The target is a universal stress protein from Vibrio.

Target sequence: MISSESVMYAKRSWPSHANMLCAIDPLHRGDAKSVVDKAIVSRGSKLEKTLSGKMTLVYCRYVAPYLSRYRAEILSNQKAGITDFITAQKLTRVPLLLPEGNPETALPKAVKQSQAAILIMGACKRSMSSQFWSGSTVDTLLDQPPCDLLLVNSTKD

Starting minibinder sequence: EERRARGARLTLRKDGDTITLDVEGNDGSILTIVDLNEALADPEYLDLLKKILRAVFADDDDEELSEEEVEEILERIKEAYEEAQ

Structure prediction before any mutation:
């Protein structure tokens, strides 16, 4: 007889081929945000090769309650913008998750859905927090990480 | 208690029984490893962690870390964990 609670809690279960989840936010235009998203994908691509895993992209679709009357337009622009980024980066064959909600709740769910062993996301020291990548979002995920994290610092390249 | 190791910036964060490790590279990127005690006890994860460390961090010449450099980082991680006990 095996107690699943005892065995699972005492042993870390990383898959032999680690999957990774790349959290991107290309719609917050500006040199810092564009550079960060490219760096996130570059790091994810390198890790995918190194770990023989599977890279998945995630973009959390958030529409603030005070903007609800523009929801359809906002979602349409978000889809167009993500599609442009994916096409420009030649990532059309990479799986994409488009959960709706705050990143603080949506990213842990996306980690489970993609079975990710590592979450790659941006942490820009000089950026004001975006709706999706604020300092409070990074702090919350660091306090209660859903898996291992790779925080990519936004430098000029 | 937080601790810094030479060459690699290591910070341990303890929250109750959970120990989280932040490894900061020269470019400012941070690799965060959750449940460090469980990570160090899992041989399959340690094999993957070596690959992650090589992929995430580079030496001063922007070359991948050697196997010896990765093992040195792992030893520093284990030493920091043991001192935090």
């Amino acid at each position: 007889m095996i107690s699943s609670e005892s065995v699972m809690y005492a042993k870390r279960s990383w898959p032999s081929h680690a999957n990774m989840l790349c959290a991107i936010d290309p719609l917050h235009r500006g040199d810092a945000k564009s550079v960060v998203d490219k760096a996130i994908v570059s790091r994810g691509s390198k890790l995918e090769k190194t770990l023989s895993g599977k890279m998945t992209l995630v973009y959390c679709r958030y529409v603030a309650p005070y903007l609800s009357r523009y929801r359809a337009e906002i979602l349409s622009n978000q889809k167009a913008g993500i599609t442009d980024f994916i096409t420009a980066q030649k990532l059309t064959r990479v799986p994409l998750l488009l959960p709706e909600g705050n990143p603080e709740t949506a990213l842990p769910k996306a980690v489970k859905q993609s079975q990710a062993a590592i979450l790659i996301m941006g942490a820009c020291k000089r950026s004001m927090s975006s709706q999706f990548w604020s300092g409070s979002t990074v702090d919350t995920l660091l306090d209660q990480p859903p898996c291992d994290l790779l925080l990519v610092n936004s430098t000029k390249d | 208690e937080e601790r810094r190791a030479r060459g690699a910036r290591l910070t341990l964060r303890k929250d109750g029984d959970t120990i989280t490790l932040d490894v900061e590279g020269n470019d400012g990127s941070i690799l965060t490893i959750v449940d460090l005690n469980e990570a160090l006890a899992d041989p399959e994860y340690l094999d993957l962690l070596k690959k992650i460390l090589r992929a995430v961090f580079a030496d001063d010449d922007d070359e991948e870390l050697s196997e010896e450099e990765v093992e040195e980082i792992l030893e520093r991680i284990k030493e920091a964990y043991e001192e935090a006990q």

Every structure and binding outcome described here is predicted by computation rather than measured.

## Variant 1: T32Q, D35N, E64I

Together, T32Q, D35N and E64I greatly weaken predicted binding, so the starting design remains the incumbent, the best so far. Binder T32 lies in a strand, pairing its backbone with target L149 and resting against target L142 and L149. The other two positions are in loops without stable contacts. Glutamine may be too long and polar for the leucines, but the variant cannot be placed reliably on the target and no mutation is isolated.

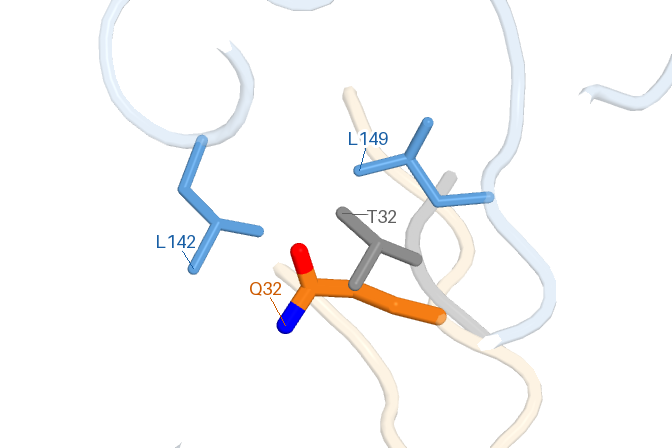
T32Q near target L142 and L149, with the old side chain gray, the new one orange and target residues blue. The close-ups each come from a single predicted structure, whose polar contacts are dashed; the description keeps to bonds found in a majority of the models.

## Variant 2: R13M, S29A, A55S

The R13M, S29A, A55S variant is predicted to bind far worse. Two binder strand positions lose hydrogen bonds: R13 to the backbone of target L142, and S29 to target R43. In a binder helix, S55 gains a hydrogen bond to target T50 but lacks alanine's backbone bond to target K46. The polar losses plausibly outweigh the gain.

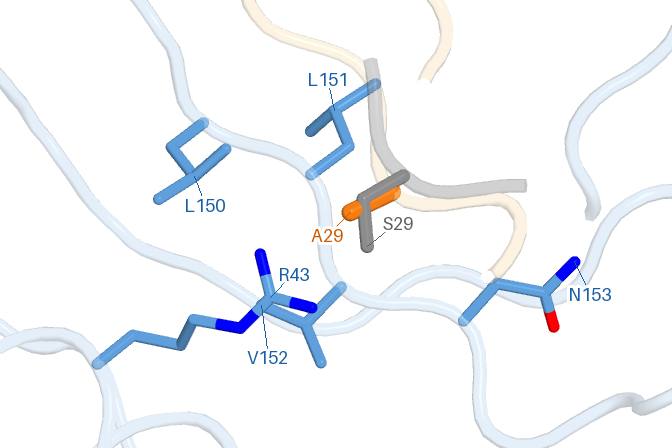
S29A beside target R43 and L150 through N153.

## Variant 3: R13Q, E44A, E64K

Introduced into the incumbent, R13Q, E44A and E64K produce a large loss in predicted binding. Beforehand, binder R13 bonds to target L142, E44 grazes target W14, and E64 has no lasting partner. No dependable complex emerges afterward. Replacing R13 again accompanies a steep decline, although other mutations confound both cases.

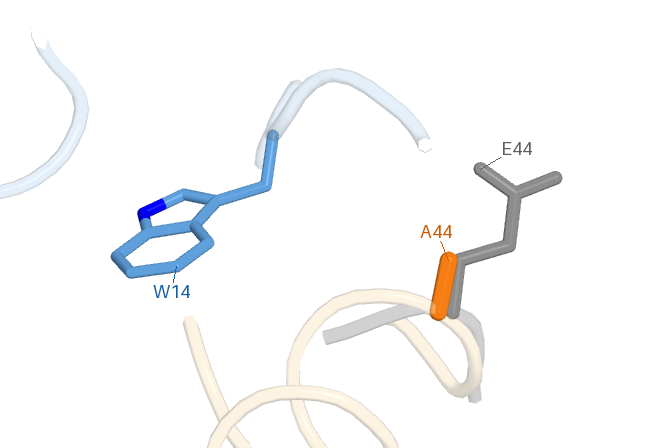
E44A near target W14, with the variant superimposed on the earlier pose.

## Variant 4: I30F

I30F sharply weakens predicted binding. Binder I30 pairs backbone to backbone with target L151, joining strands of the two proteins. A rigid aromatic ring may crowd this junction, though the variant's position is too uncertain to show it.

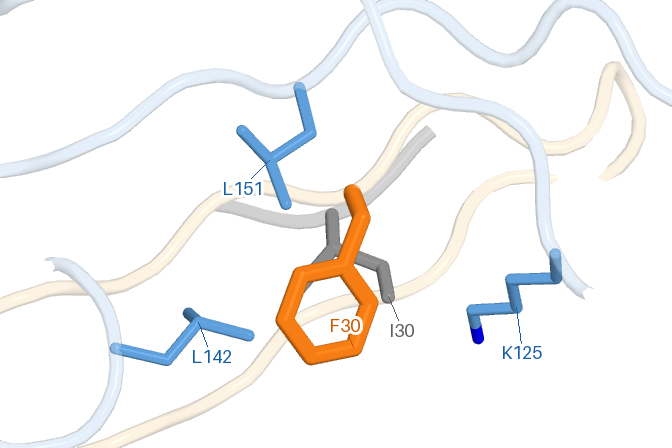
I30F among target K125, L142 and L151.

## Variant 5: L48I

The L48I variant is expected to bind about as well, and is not kept. Either side chain lies against target W14 from the binder's helix, suggesting that this hydrophobic contact tolerates a shifted branch point.

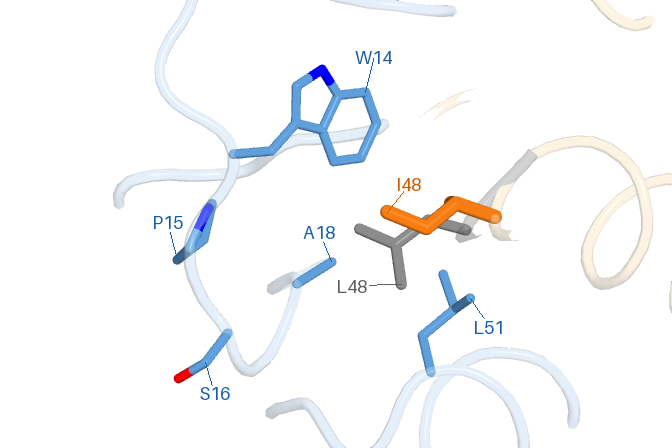
L48I with target W14, A18 and L51.

## Variant 6: I30L

In the incumbent, I30L produces a loss in computed binding. Leucine preserves the strand pairing and adds packing against target W133 and L151. Binder E24 and I33 also gain contacts with target K125 and D148, respectively, while binder T32 leaves target L142. These exchanges do not clearly explain the decline.

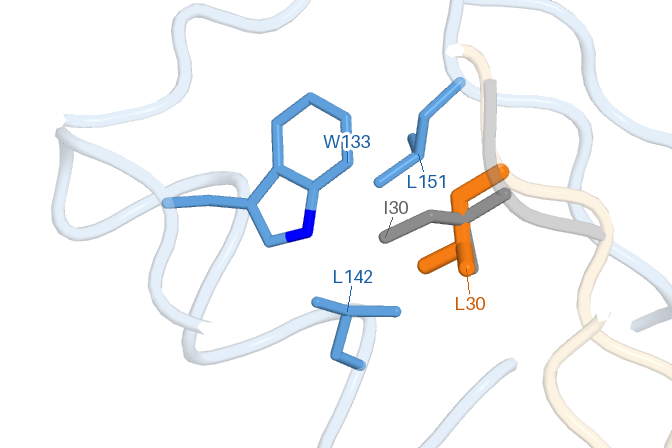
I30L beside target W133, L142 and L151.

## Variant 7: L31E, A39S, V56A

Combined, L31E, A39S and V56A weaken predicted binding. Originally, binder L31 brushes target I118, L149 and L150, A39 meets target R12, and V56 covers target L150. The variant docks differently, with E31 against target L67, A56 against target Y66, and S39 disengaged. Adding charge and removing bulk beside a hydrophobic strand may disfavor the original site.

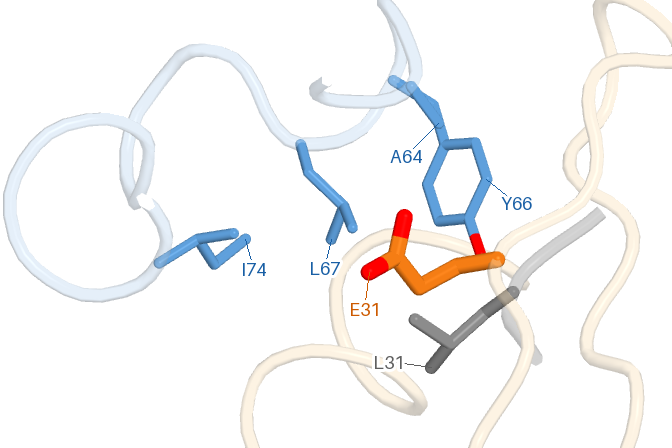
L31E near target Y66 and L67, with the old binder superimposed on the new pose.

## Variant 8: E38I, Y45F, L48M

The E38I, Y45F, L48M variant binds about as well in the model, and the incumbent stands. Without its hydroxyl, binder position 45 keeps target W14 but loses the hydrogen bond to target D148, along with its packing on target R12. Binder I38 now leans on that arginine, while M48 reaches beyond target W14 to A18 and L51. Broader packing may offset the lost bond.

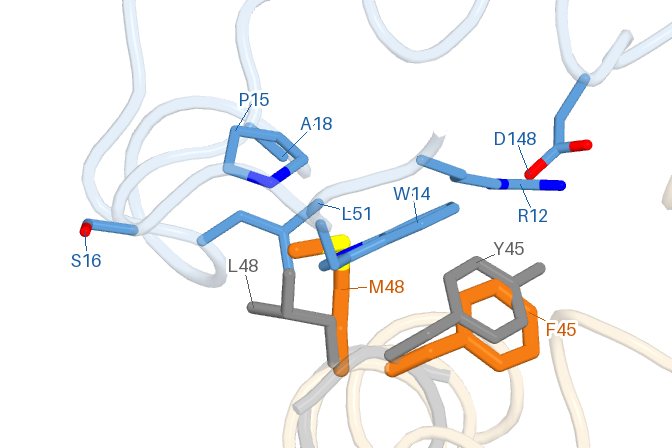
L48M and Y45F among target R12, W14, A18, L51 and D148.

## Variant 9: A39T

Placed in the incumbent, A39T lowers predicted binding. This helical alanine sits against target R12, a contact threonine fails to hold. Binder Y45 also loses its hydrogen bond to target D148, although binder I33 gains packing there. The branched side chain may disturb a close fit.

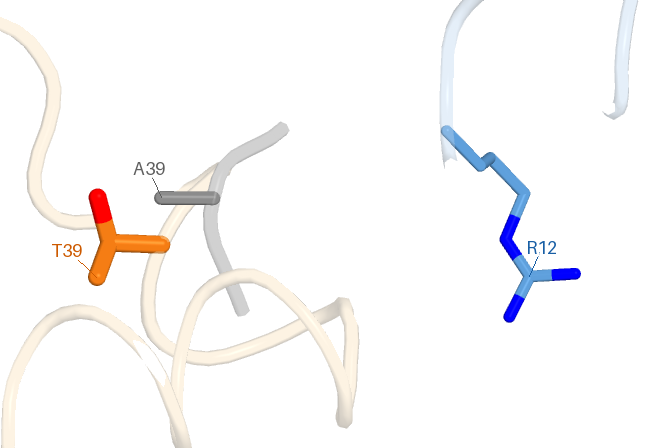
A39T next to target R12.

## Variant 10: E24A

E24A weakens modelled binding. Neither residue at this binder strand position contacts the target consistently, so direct contacts offer no explanation. Lost electrostatic attraction to target K125 is one possibility.

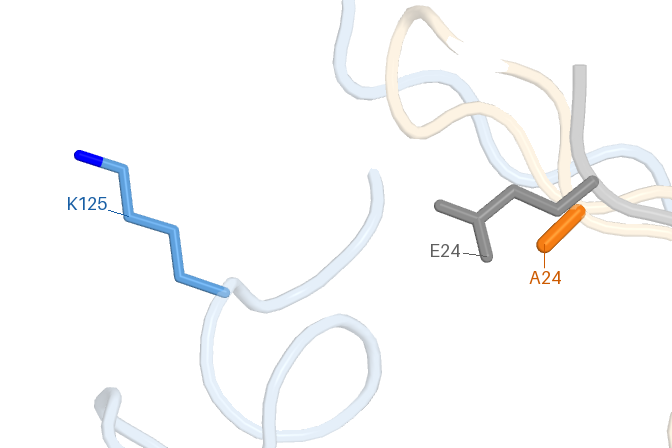
E24A and target K125.

## Variant 11: V34H

The V34H variant is predicted to bind worse. In this binder loop, histidine retains valine's packing against target P145 and C147 and its backbone bond to target D148, and adds another hydrogen bond to that aspartate. The contacts do not account for the loss, though partly burying a polar ring could be costly.

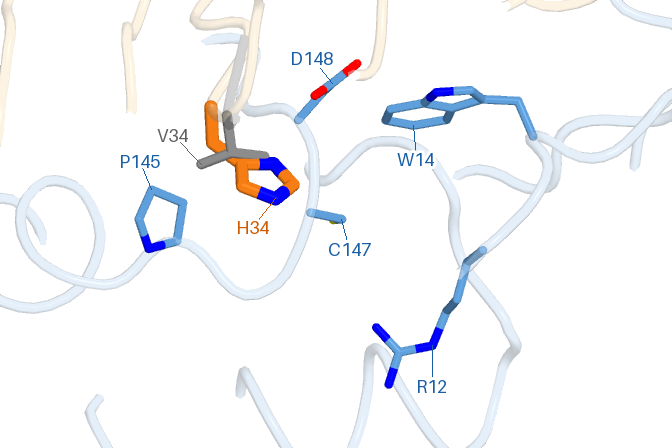
V34H with target P145, C147 and D148.

## Variant 12: V34P, E44N, L48Y

Introduced together, V34P, E44N and L48Y produce a gain in predicted binding, and this variant becomes the incumbent. Binder P34 gives up the backbone hydrogen bond but nestles against target P145, C147 and D148, perhaps stiffening the loop. N44 settles onto target W14, which glutamate only skimmed.

Where binder L48 met target W14, Y48 reaches target A18, L51 and A117, hydrogen bonding to the A117 backbone and to target D148. Tyrosine seems suited to a hydrophobic patch with a polar edge, but its share of the gain is not isolated. Elsewhere, binder D42 forms a salt bridge with target R12, and binder T32 loses packing against target L149.

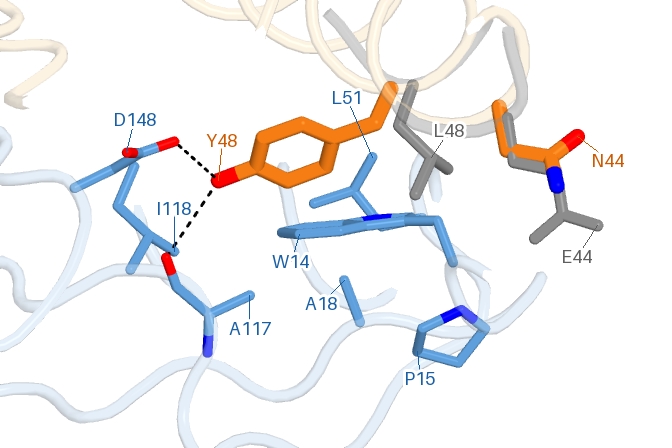
L48Y and E44N among target W14, A18, L51, A117 and D148.

## Variant 13: I30L

In the new incumbent, I30L leaves predicted binding essentially unchanged and is not adopted. Leucine again adds contact with target W133 and L151 while binder T32 loses target L142, and the binder's D42 salt bridge lapses. The same mutation is harmful in the starting design, so its effect appears to depend on the surrounding interface.

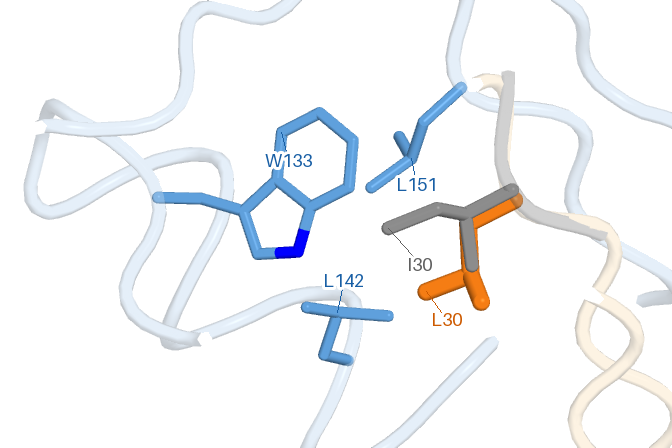
I30L with target W133, L142 and L151.

## Variant 14: E64P

The E64P variant is computed to bind about as well and is set aside. The binder loop loses a glancing contact with target K46, and binder D42 parts from target R12. Neither interaction seems essential.

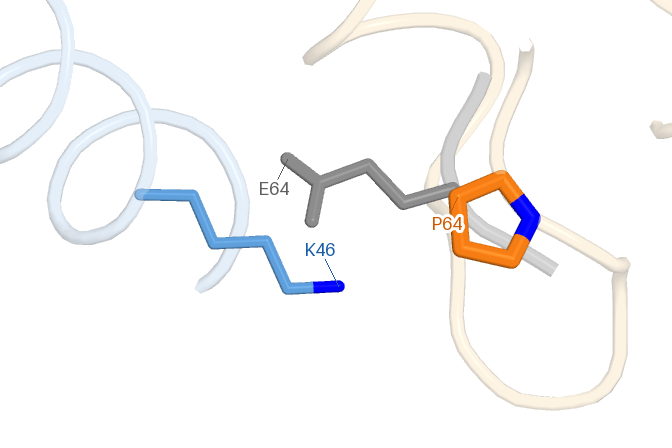
E64P near target K46.

## Variant 15: I52V

Added to the incumbent, I52V improves predicted binding and is carried forward. From the binder's helix, isoleucine touches target L51, whereas valine meets both target L47 and L51. The smaller side chain may let the helices fit more snugly. The gain comes despite the loss of binder D42's salt bridge and binder Y48's bond to target A117.

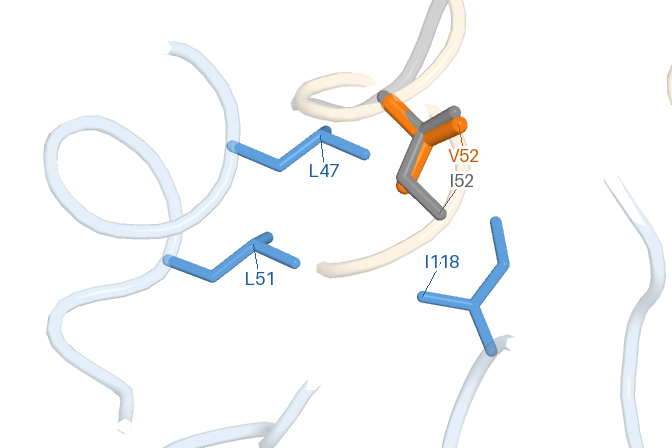
I52V beside target L47, L51 and I118.

## Variant 16: V52K

V52K greatly weakens predicted binding. Lysine abandons target L47 and L51 for target W14, a hydrogen bond to the target R12 backbone and a salt bridge with target D148. The binder shifts, and its Y48 loses the hydrogen bond to that aspartate. The charge probably finds a partner at the expense of the hydrophobic fit.

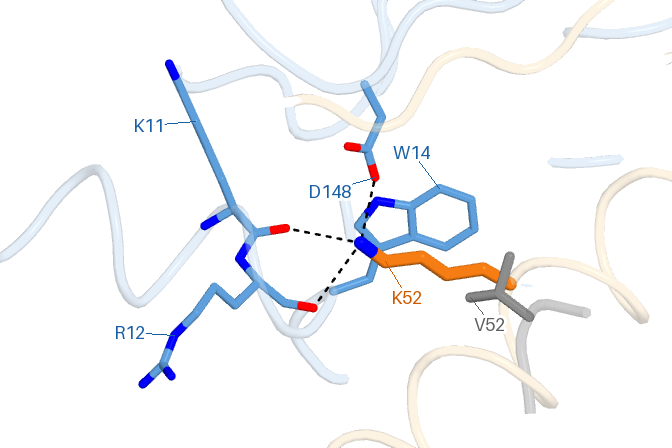
V52K near target R12, W14 and D148, with the old binder superimposed on the new pose.

## Variant 17: V56E

The V56E variant is predicted to bind better and becomes the incumbent. Glutamate keeps valine's contact with target L150, extends along target R43 and L47, and forms a salt bridge with R43, accompanied by a backbone hydrogen bond. Charge probably suits this helical position because the carbon stem can cover the leucines while the carboxylate meets the arginine.

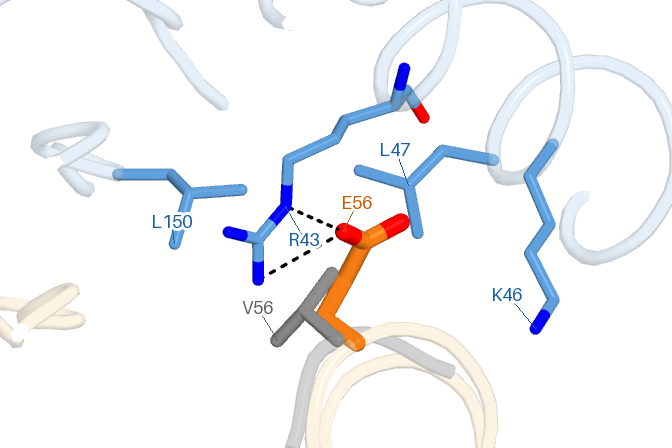
V56E among target R43, K46, L47 and L150.

## What the predictions favor

The best design carries V34P, E44N, L48Y, I52V and V56E, and is predicted to bind far better than the start, with a confidently modelled interface.

Final sequence: EERRARGARLTLRKDGDTITLDVEGNDGSILTIPDLNEALADPNYLDYLKKVLRAEFADDDDEELSEEEVEEILERIKEAYEEAQ

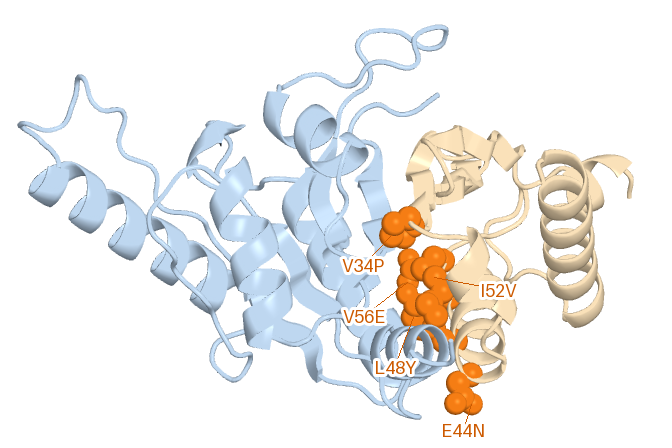
The final complex, with the target pale blue, the binder pale orange and side chains that differ from the start as orange spheres.

The predictions favor a binder strand paired with target L149 and L151, with the beta-branched binder residues I30 and T32 against target W133 and L142. Binder P34 fits beside target P145 and C147. Polar groups flank this strand: binder E24 pairs with target K125, while binder D27 and S29 engage target R43.

Along the binder's helix, the favored design uses tyrosines at 45 and 48 to cover target W14 and hydrogen bond to target D148. Small hydrophobic residues at 52 and 55 face the target helix from K46 to L51, and glutamate at 56 spans target L150 and R43.

The models disfavor phenylalanine at binder position 30, histidine at 34, threonine at 39, lysine at 52 and alanine at 24. Changes at 13, 29, 31 and 32 also warrant caution, though they appear only in combinations. An added hydrogen bond or salt bridge does not by itself ensure better predicted binding, and new charge appears most useful where it preserves the existing packing.